# Reshaping a nanobody against a GntR family regulator

The target is a bacterial GntR family transcriptional regulator, or possibly one domain of it: MKLMQNSGVPIYQQIADSFKTDILAGRYEQGEFLPSIRGLAKDLKISVITTMKAYEQLADEGLITAAQGKGFYVNAQDSEMIKEQHLRKVEESLTDAIAAAEVAGISNDELKGMLEALLEVDK

The starting binder is a nanobody of 117 residues: QLQLVESGGGLVQAGGSLRLSCTASGSIDPAGWFRQGPGKEREFVASIGRSGGITYYVDSVKGRFTISRDNAKNTLYLQMNSLKSEDTAVYYCAAGELDDPLDELHWGKGTRVTVSS

A model of the two together, with the target as the first chain:
């Protein structure tokens, strides 16, 4: 994961959001352990206590569970939580595109046309 | 600005106990203890979640040290038992201000612990 010091988003929140996205996308199996707090802090070159705050937030949201002396493992995912996460990601991307279009002077009709063209791309 | 003041350090015989305190000027999260031994880099010792239910310790202190907190007093504690000469260090409290959008860690000036054999 890539951390941004000047993004206006706290480092612990960026870590938590990245793991939440990965967990809800199915990149971790139920019962799979996340990286150790010390290992992750070393790899990201940040404080152990900042890393722990991120994992505590994930645990408070029900995404992971602390196993005393073993680390944090991924819980079974709620299907409504998965749907909500994907909808939020779609909204975020569209908001970013709208903001960029405003800066570029792209009209709403032009933006809709761009989206329609992209949707026609066979992927 | 968040201020952190450590206390409770001192000279103690090997096998003895000390209790360190860190008083904060406001609510803190995250919170933990670090230490720096002679000629060594500062190392993590223990951390505790805001509710006090989740703790994490470096392996060398597990079973000997206990971190705790009193949120009503904005105070962080480290109970150190079965002290060894290797525990000799300056102990630092480190914490973030609760709900700080800058995610900035603040450090105390440290309290010295000397363990004599």
């Amino acid at each position: 994961m890539k951390l941004m010091q000047n993004s206006g988003v706290p480092i612990y929140q960026q870590i938590a959001d990245s793991f939440k996205t990965d967990i809800l996308a199915g990149r971790y199996e139920q019962g799979e352990f996340l990286p150790s707090i010390r290992g992750l802090a070393k790899d990201l070159k940040i404080s152990v206590i900042t890393t722990m705050k991120a994992y505590e937030q994930l645990a408070d949201e029900g995404l992971i569970t602390a196993a005393q002396g073993k680390g944090f493992y991924v819980n079974a995912q709620d299907s409504e939580m998965i749907k909500e996460q994907h909808l939020r990601k779609v909204e975020e991307s569209l908001t970013d595109a709208i903001a960029a279009a405003e800066v570029a002077g792209i009209s709403n009709d032009e933006l809709k046309g761009m989206l329609e063209a992209l949707l026609e791309v066979d992927k | 600005q968040l201020q952190l003041v450590e206390s409770g350090g001192g000279l103690v015989q090997a096998g003895g106990s000390l209790r360190l305190s860190c008083t904060a000027s406001g609510s803190i999260d995250p919170a933990g203890w670090f230490r720096q031994g002679p000629g060594k880099e500062r190392e993590f010792v223990a951390s505790i979640g805001r509710s006090g239910g989740i703790t994490y310790y470096v392996d060398s202190v597990k079973g000997r040290f206990t971190i705790s907190r009193d949120n009503a007093k904005n105070t962080l504690y480290l109970q150190m038992n079965s002290l060894k000469s290797e525990d000799t260090a300056v102990y630092y409290c480190a914490a973030g201000e609760l709900d700080d959008p800058l995610d900035e860690l603040h450090w105390g000036k440290g309290t010295r612990v000397t363990v004599s054999s």

The site centers on a target helix that presents hydrophobic Val48, Ile49 and Met52, followed by charged Lys53 and Glu56. Around it lie the target's Ile37, Phe72 and the stretch from Pro10 to Tyr12. Nanobody residues are numbered sequentially, not by an antibody scheme.

Each round makes one or two changes to the best design so far, called the template. All structures and outcomes here are computed predictions, untested by experiment.

## The central helix and its edges

Round 1 tries Gly32Leu + Ala94Leu, replacing two small binder residues that only graze the target's Ile49. The predicted interface is worse than the template's, so both changes are dropped. No reliable pose emerges. Two leucines may be more than this space can hold, though either could be responsible.

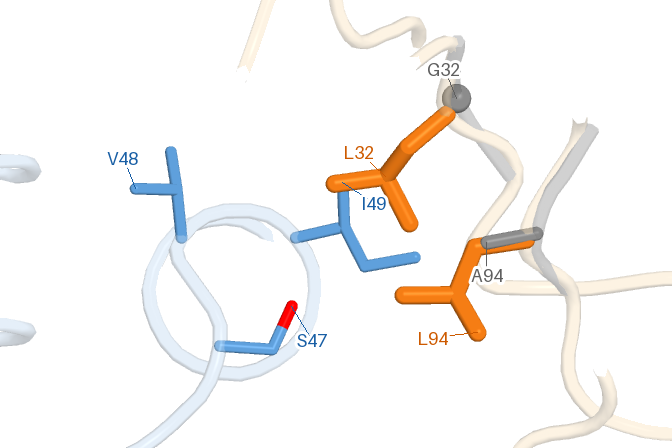
Gly32Leu + Ala94Leu overlaid on the template's pose near target Ser47, Val48 and Ile49, with old side chains gray, new ones orange and target residues blue. Dashes in these pictures mark polar contacts in a single prediction; the description keeps to bonds found in a majority of the models.

Round 2 makes Asp29Val. The binder's aspartate lies against target Lys53, forming a salt bridge and a backbone hydrogen bond, but also sits near the like charge of target Glu56. Relative to the template, the change is predicted to weaken the interaction. The variant's placement is uncertain, but losing the salt bridge plausibly costs more than relieving the repulsion gains.

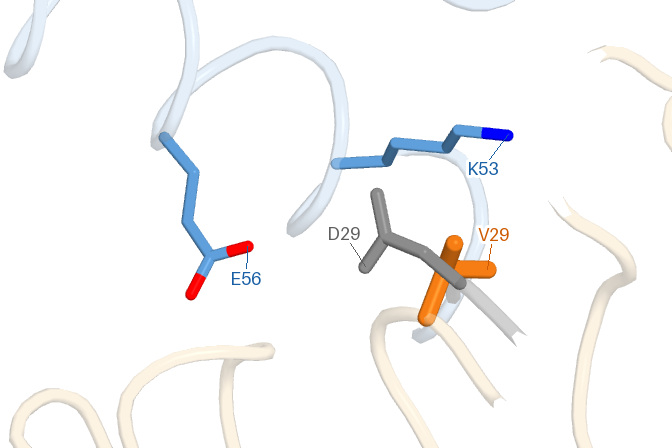
Asp29Val beside target Lys53 and Glu56.

Round 3 combines Gly49His + Asp103Glu. Binder Gly49 brushes target Met52 and Glu56, while Asp103 rests on target Pro10, Ile11 and Tyr12, hydrogen bonding to the backbone of the last two. The predicted verdict is an impaired binder. Without a dependable pose, crowding by histidine and a poor fit of the longer glutamate both remain guesses.

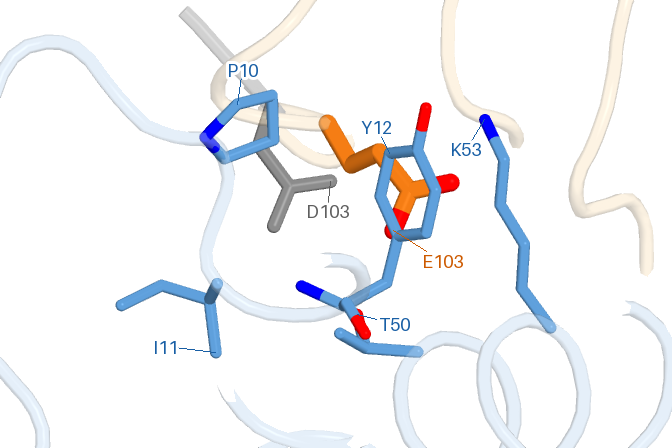
Asp103Glu overlaid on the template's pose, with target Pro10, Ile11, Tyr12, Thr50 and Lys53.

Round 4 tests Thr55Ser + Asp100Leu, where the old residues lightly touch target Met52 and Pro10, respectively. The modelled interface is again worse than the template's. The variant has no well-defined placement, and such faint original contacts do not explain the loss.

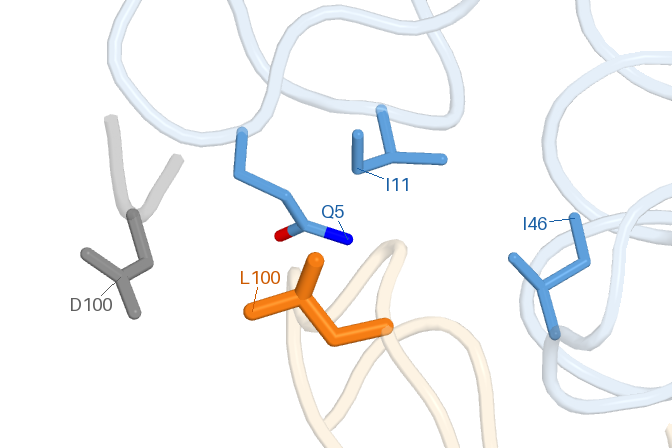
Asp100Leu overlaid on the template's pose, with target Gln5, Ile11 and Ile46.

Round 5 pairs Asp29Gly + Ser47Tyr. Binder Asp29 forms the bridge to target Lys53, and binder Ser47 leans on target Ile49. The pair is expected to weaken binding, so the starting design remains the template. No trustworthy pose is available, but the missing charge, the bulky ring or both could be to blame.

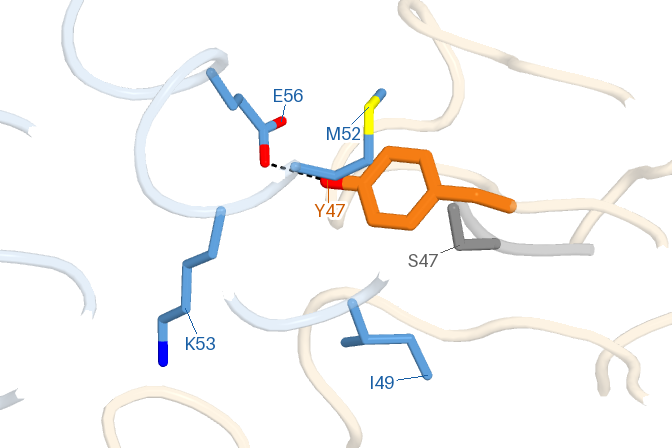
Ser47Tyr with target Ile49, Met52, Lys53 and Glu56.

Round 6 brings Pro30Ala + Ser47Gly. Both old residues sit against target Ile49, and the proline also meets target Lys53. The predicted verdict is a greatly improved binder, which becomes the template.

Ala30 keeps the Lys53 contact, while Gly47 only skims target Ile49 and Met52. Elsewhere, binder Arg50 gains a salt bridge to target Asp60, and binder Ser51 gains hydrogen bonds to target Glu56. The binder gives up Asp29's backbone hydrogen bond, Phe44's contact with target Ile49 and Ile54's with target Met52. Smaller residues may let the nanobody settle more favorably on the helix, though the credit cannot be divided between them.

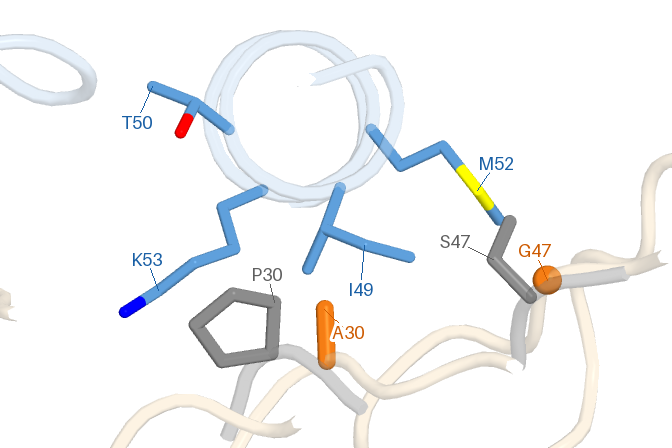
Pro30Ala + Ser47Gly with target Ile49, Thr50, Met52 and Lys53.

Round 7 revisits those positions with Ala30Val + Gly47Ser, replacing the alanine on target Lys53 and the glycine beside target Ile49 and Met52. The computed interface is far worse than the template's.

Val30 touches more of the target, reaching Ile49, Met52, Lys53 and Glu56, while the restored serine makes only glancing contacts. Binder Ile54 and Thr55 pick up target Ala66 and Gln68, respectively, but Ser51 loses its hydrogen bonds to target Glu56. The added bulk probably shifts the nanobody into a poorer fit, despite the new contacts.

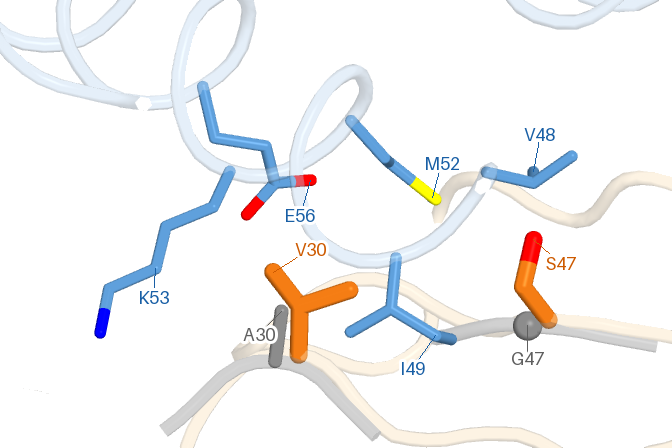
Ala30Val + Gly47Ser with target Val48, Ile49, Met52, Lys53 and Glu56.

## Around target Lys53, Glu56 and Arg38

Round 8 tries Asp29Gln, putting a neutral amide in place of the binder acid paired with target Lys53. Relative to the template, the predicted interaction is weaker. Glutamine still lies against the lysine but cannot form a salt bridge, and the bridge from binder Arg50 to target Asp60 also disappears. Together with the valine and glycine variants, this suggests that negative charge matters at position 29.

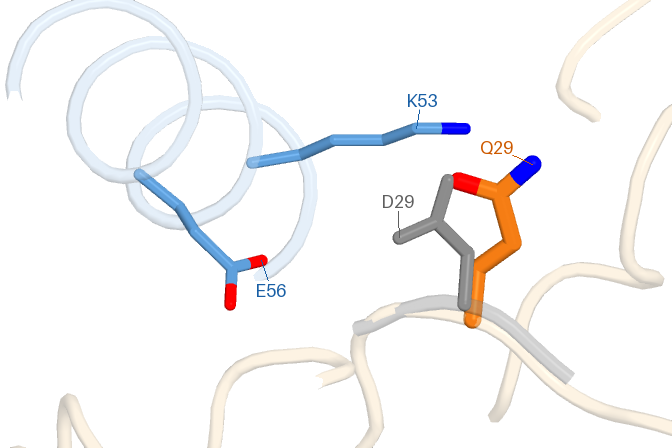
Asp29Gln beside target Lys53 and Glu56.

Round 9 makes Gly49Arg, at the binder glycine that lightly touches target Met52 and Glu56. The predicted verdict is a severely impaired binder, with no reliable pose. Arginine might seem a natural partner for the nearby glutamate, but, as with histidine earlier, there may be no room for it.

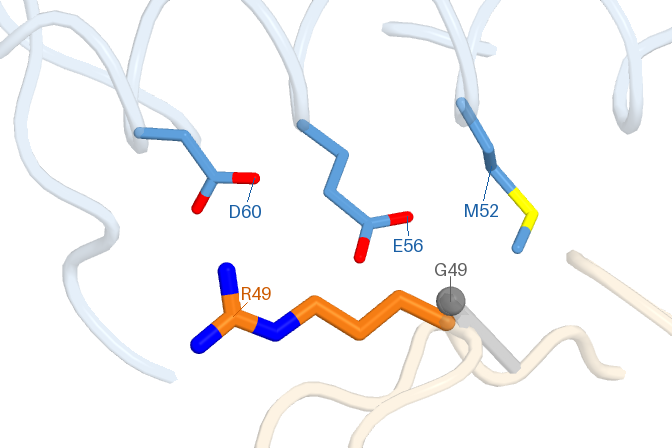
Gly49Arg with target Met52, Glu56 and Asp60.

Round 10 tests Tyr56Asp. In the current template, this binder tyrosine rests against target Ile37, Arg38 and Met52. The modelled interface is better than the template's, and the change is carried forward.

Asp56 lies against target Arg38 and forms a salt bridge with it. Other binder residues gather around the same arginine: Phe44 presses against it, Tyr57 makes a backbone hydrogen bond and Asp59 adds another salt bridge. Matching this positive charge appears to be worth more than the aromatic ring's packing.

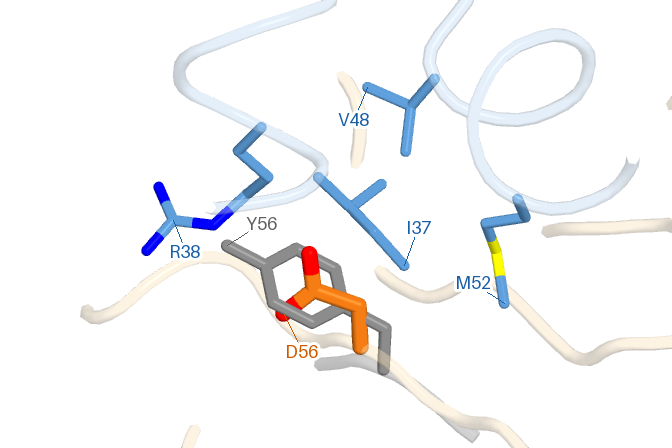
Tyr56Asp with target Ile37, Arg38, Val48 and Met52.

Round 11 combines Ile48Phe + Gly49Asn. Both binder residues graze target Met52, and the glycine also brushes target Glu56. The pair is predicted to make the interaction much weaker.

Phe48 remains marginal to the interface, while Asn49 contacts target Glu56 and hydrogen bonds to it. However, binder Arg50 loses its bridge to target Asp60, and binder Tyr57 its hydrogen bond to target Arg38. Every replacement of Gly49 has now fared poorly, which suggests a need for glycine's size or backbone flexibility, although phenylalanine may share the blame here.

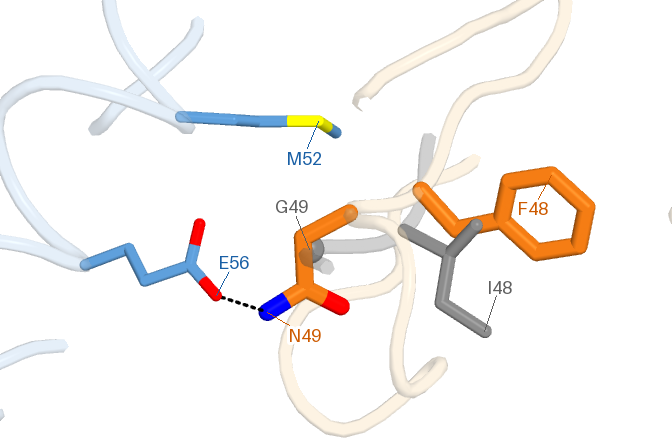
Ile48Phe + Gly49Asn beside target Met52 and Glu56.

## The third binding loop and the surface facing target Ile49

Round 12 introduces Gly96Leu + Glu104Leu in the nanobody's third binding loop, where neither old residue contacts the target consistently. The predicted verdict is an improved binder, and both changes enter the template.

Leu96 reaches target Ile49 and Lys53, whereas Leu104 still makes no lasting contact. A likely explanation is that Leu96 covers the isoleucine and the hydrocarbon stem of the lysine. An indirect contribution from position 104 cannot be excluded.

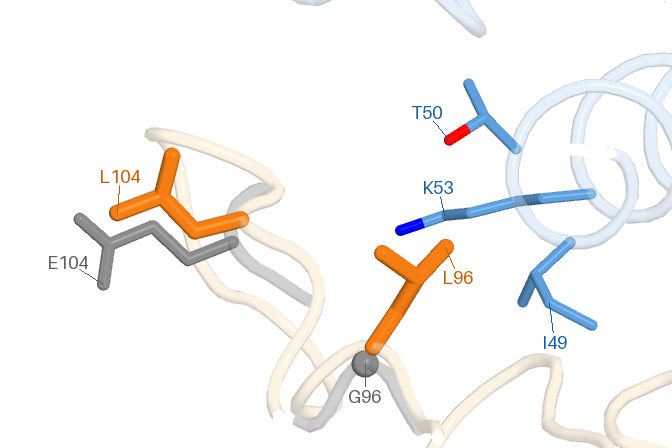
Gly96Leu + Glu104Leu with target Ile49, Thr50 and Lys53.

Round 13 makes Gly47Ala, adding a methyl group where the binder skims target Ile49 and Met52. The predicted interface is about equal to the template's, so glycine stays. Alanine fits against Met52 without evident benefit. The position seems to tolerate a very small side chain.

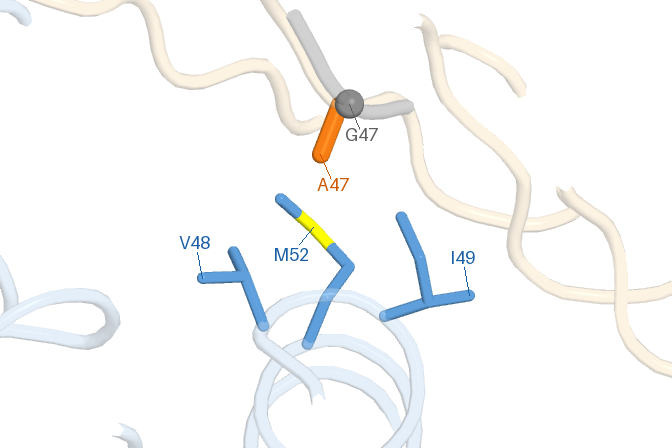
Gly47Ala with target Val48, Ile49 and Met52.

Round 14 pairs Gly32Ser + Leu105Asp. Binder Gly32 just reaches target Ile49, while Leu105 sits directly against it. Relative to the template, binding is expected to be weaker.

Ser32 now meets target Ile49, and Asp105 hydrogen bonds to the target's Ser47. Binder Ala30 also gains contact with target Met52, and Asp103 bonds to the backbone of target Tyr12. In exchange, binder Phe34 comes off Ile49 and Asp59 loses its bridge to target Arg38. Stripping hydrophobic cover from Ile49 is a plausible cause, but neither change is tested alone.

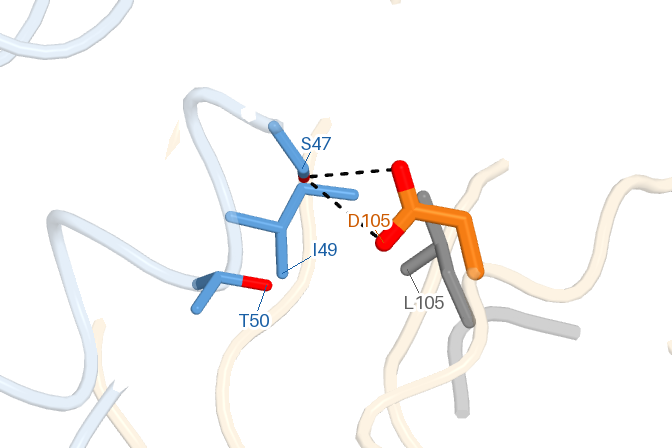
Leu105Asp with target Ser47, Ile49 and Thr50.

Round 15 tries Leu96Asn, swapping the binder leucine on target Ile49 and Lys53 for a polar residue of similar shape. The computed verdict is an impaired binder. Asparagine makes only faint contact with either partner. Because Leu104 is unchanged, this supports the idea that hydrophobic packing at position 96 matters in its own right.

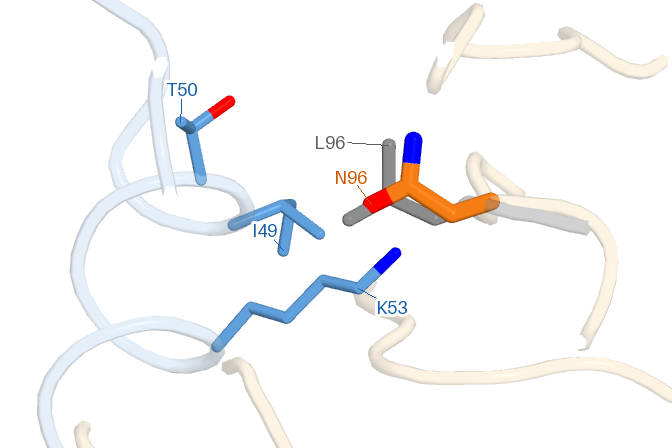
Leu96Asn with target Ile49, Thr50 and Lys53.

Round 16 makes Asp100Ser, at a binder residue with no persistent target contact in this template. The modelled interface is about as good as the template's, and aspartate is retained. Serine makes no steady contact either. Nearby, binder Asp103 trades its packing on target Tyr12 and its bridge to target Lys53 for contacts with target Pro10 and Ile11, including a hydrogen bond to the latter's backbone. These shifts may roughly cancel.

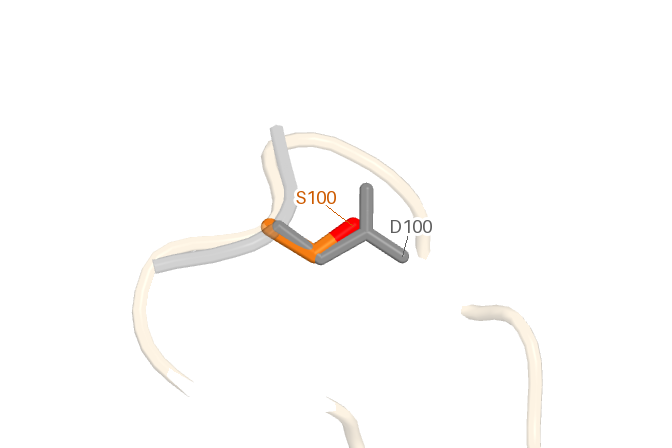
Asp100Ser, with no target residue close enough to be drawn.

## The whole interface

The best design is the one from round 12, carrying Pro30Ala + Ser47Gly + Tyr56Asp + Gly96Leu + Glu104Leu. It is predicted to be far better than the start, and its interface is modelled with confidence.

Its sequence is: QLQLVESGGGLVQAGGSLRLSCTASGSIDAAGWFRQGPGKEREFVAGIGRSGGITDYVDSVKGRFTISRDNAKNTLYLQMNSLKSEDTAVYYCAALELDDPLDLLHWGKGTRVTVSS

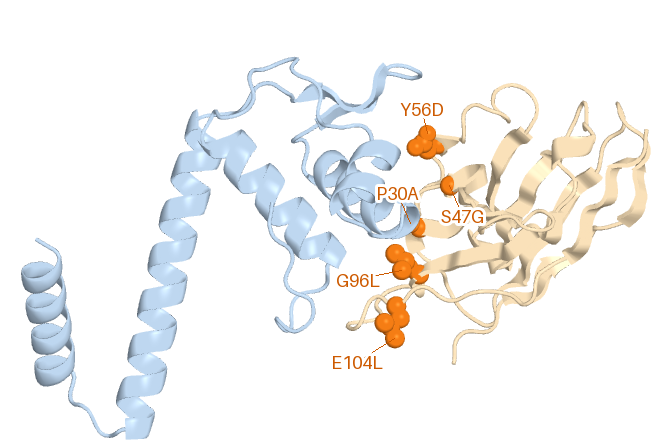
The final complex, with the target pale blue, the binder pale orange and side chains that differ from the start shown as orange spheres.

The predictions favor a hydrophobic center with matched charges around it. Binder Phe34, Leu96 and Leu105 cover target Ile49, while Phe44 meets target Val48 and Ile54 meets target Phe72. Acidic side chains suit the target's positive charges, with binder Asp29 and Asp103 at Lys53, and Asp56 and Asp59 at Arg38. Binder Arg50 and Ser51 supply hydrogen bonds to target Glu56.

Where the nanobody approaches the helix, the predictions favor small residues: alanine at 30, glycine or alanine at 47 and glycine at 49. They argue against adding bulk there, removing the charge at 29 or making 96 polar. Less certainly, since the evidence comes from paired changes, they also favor keeping glycine at 32 and leucine at 105.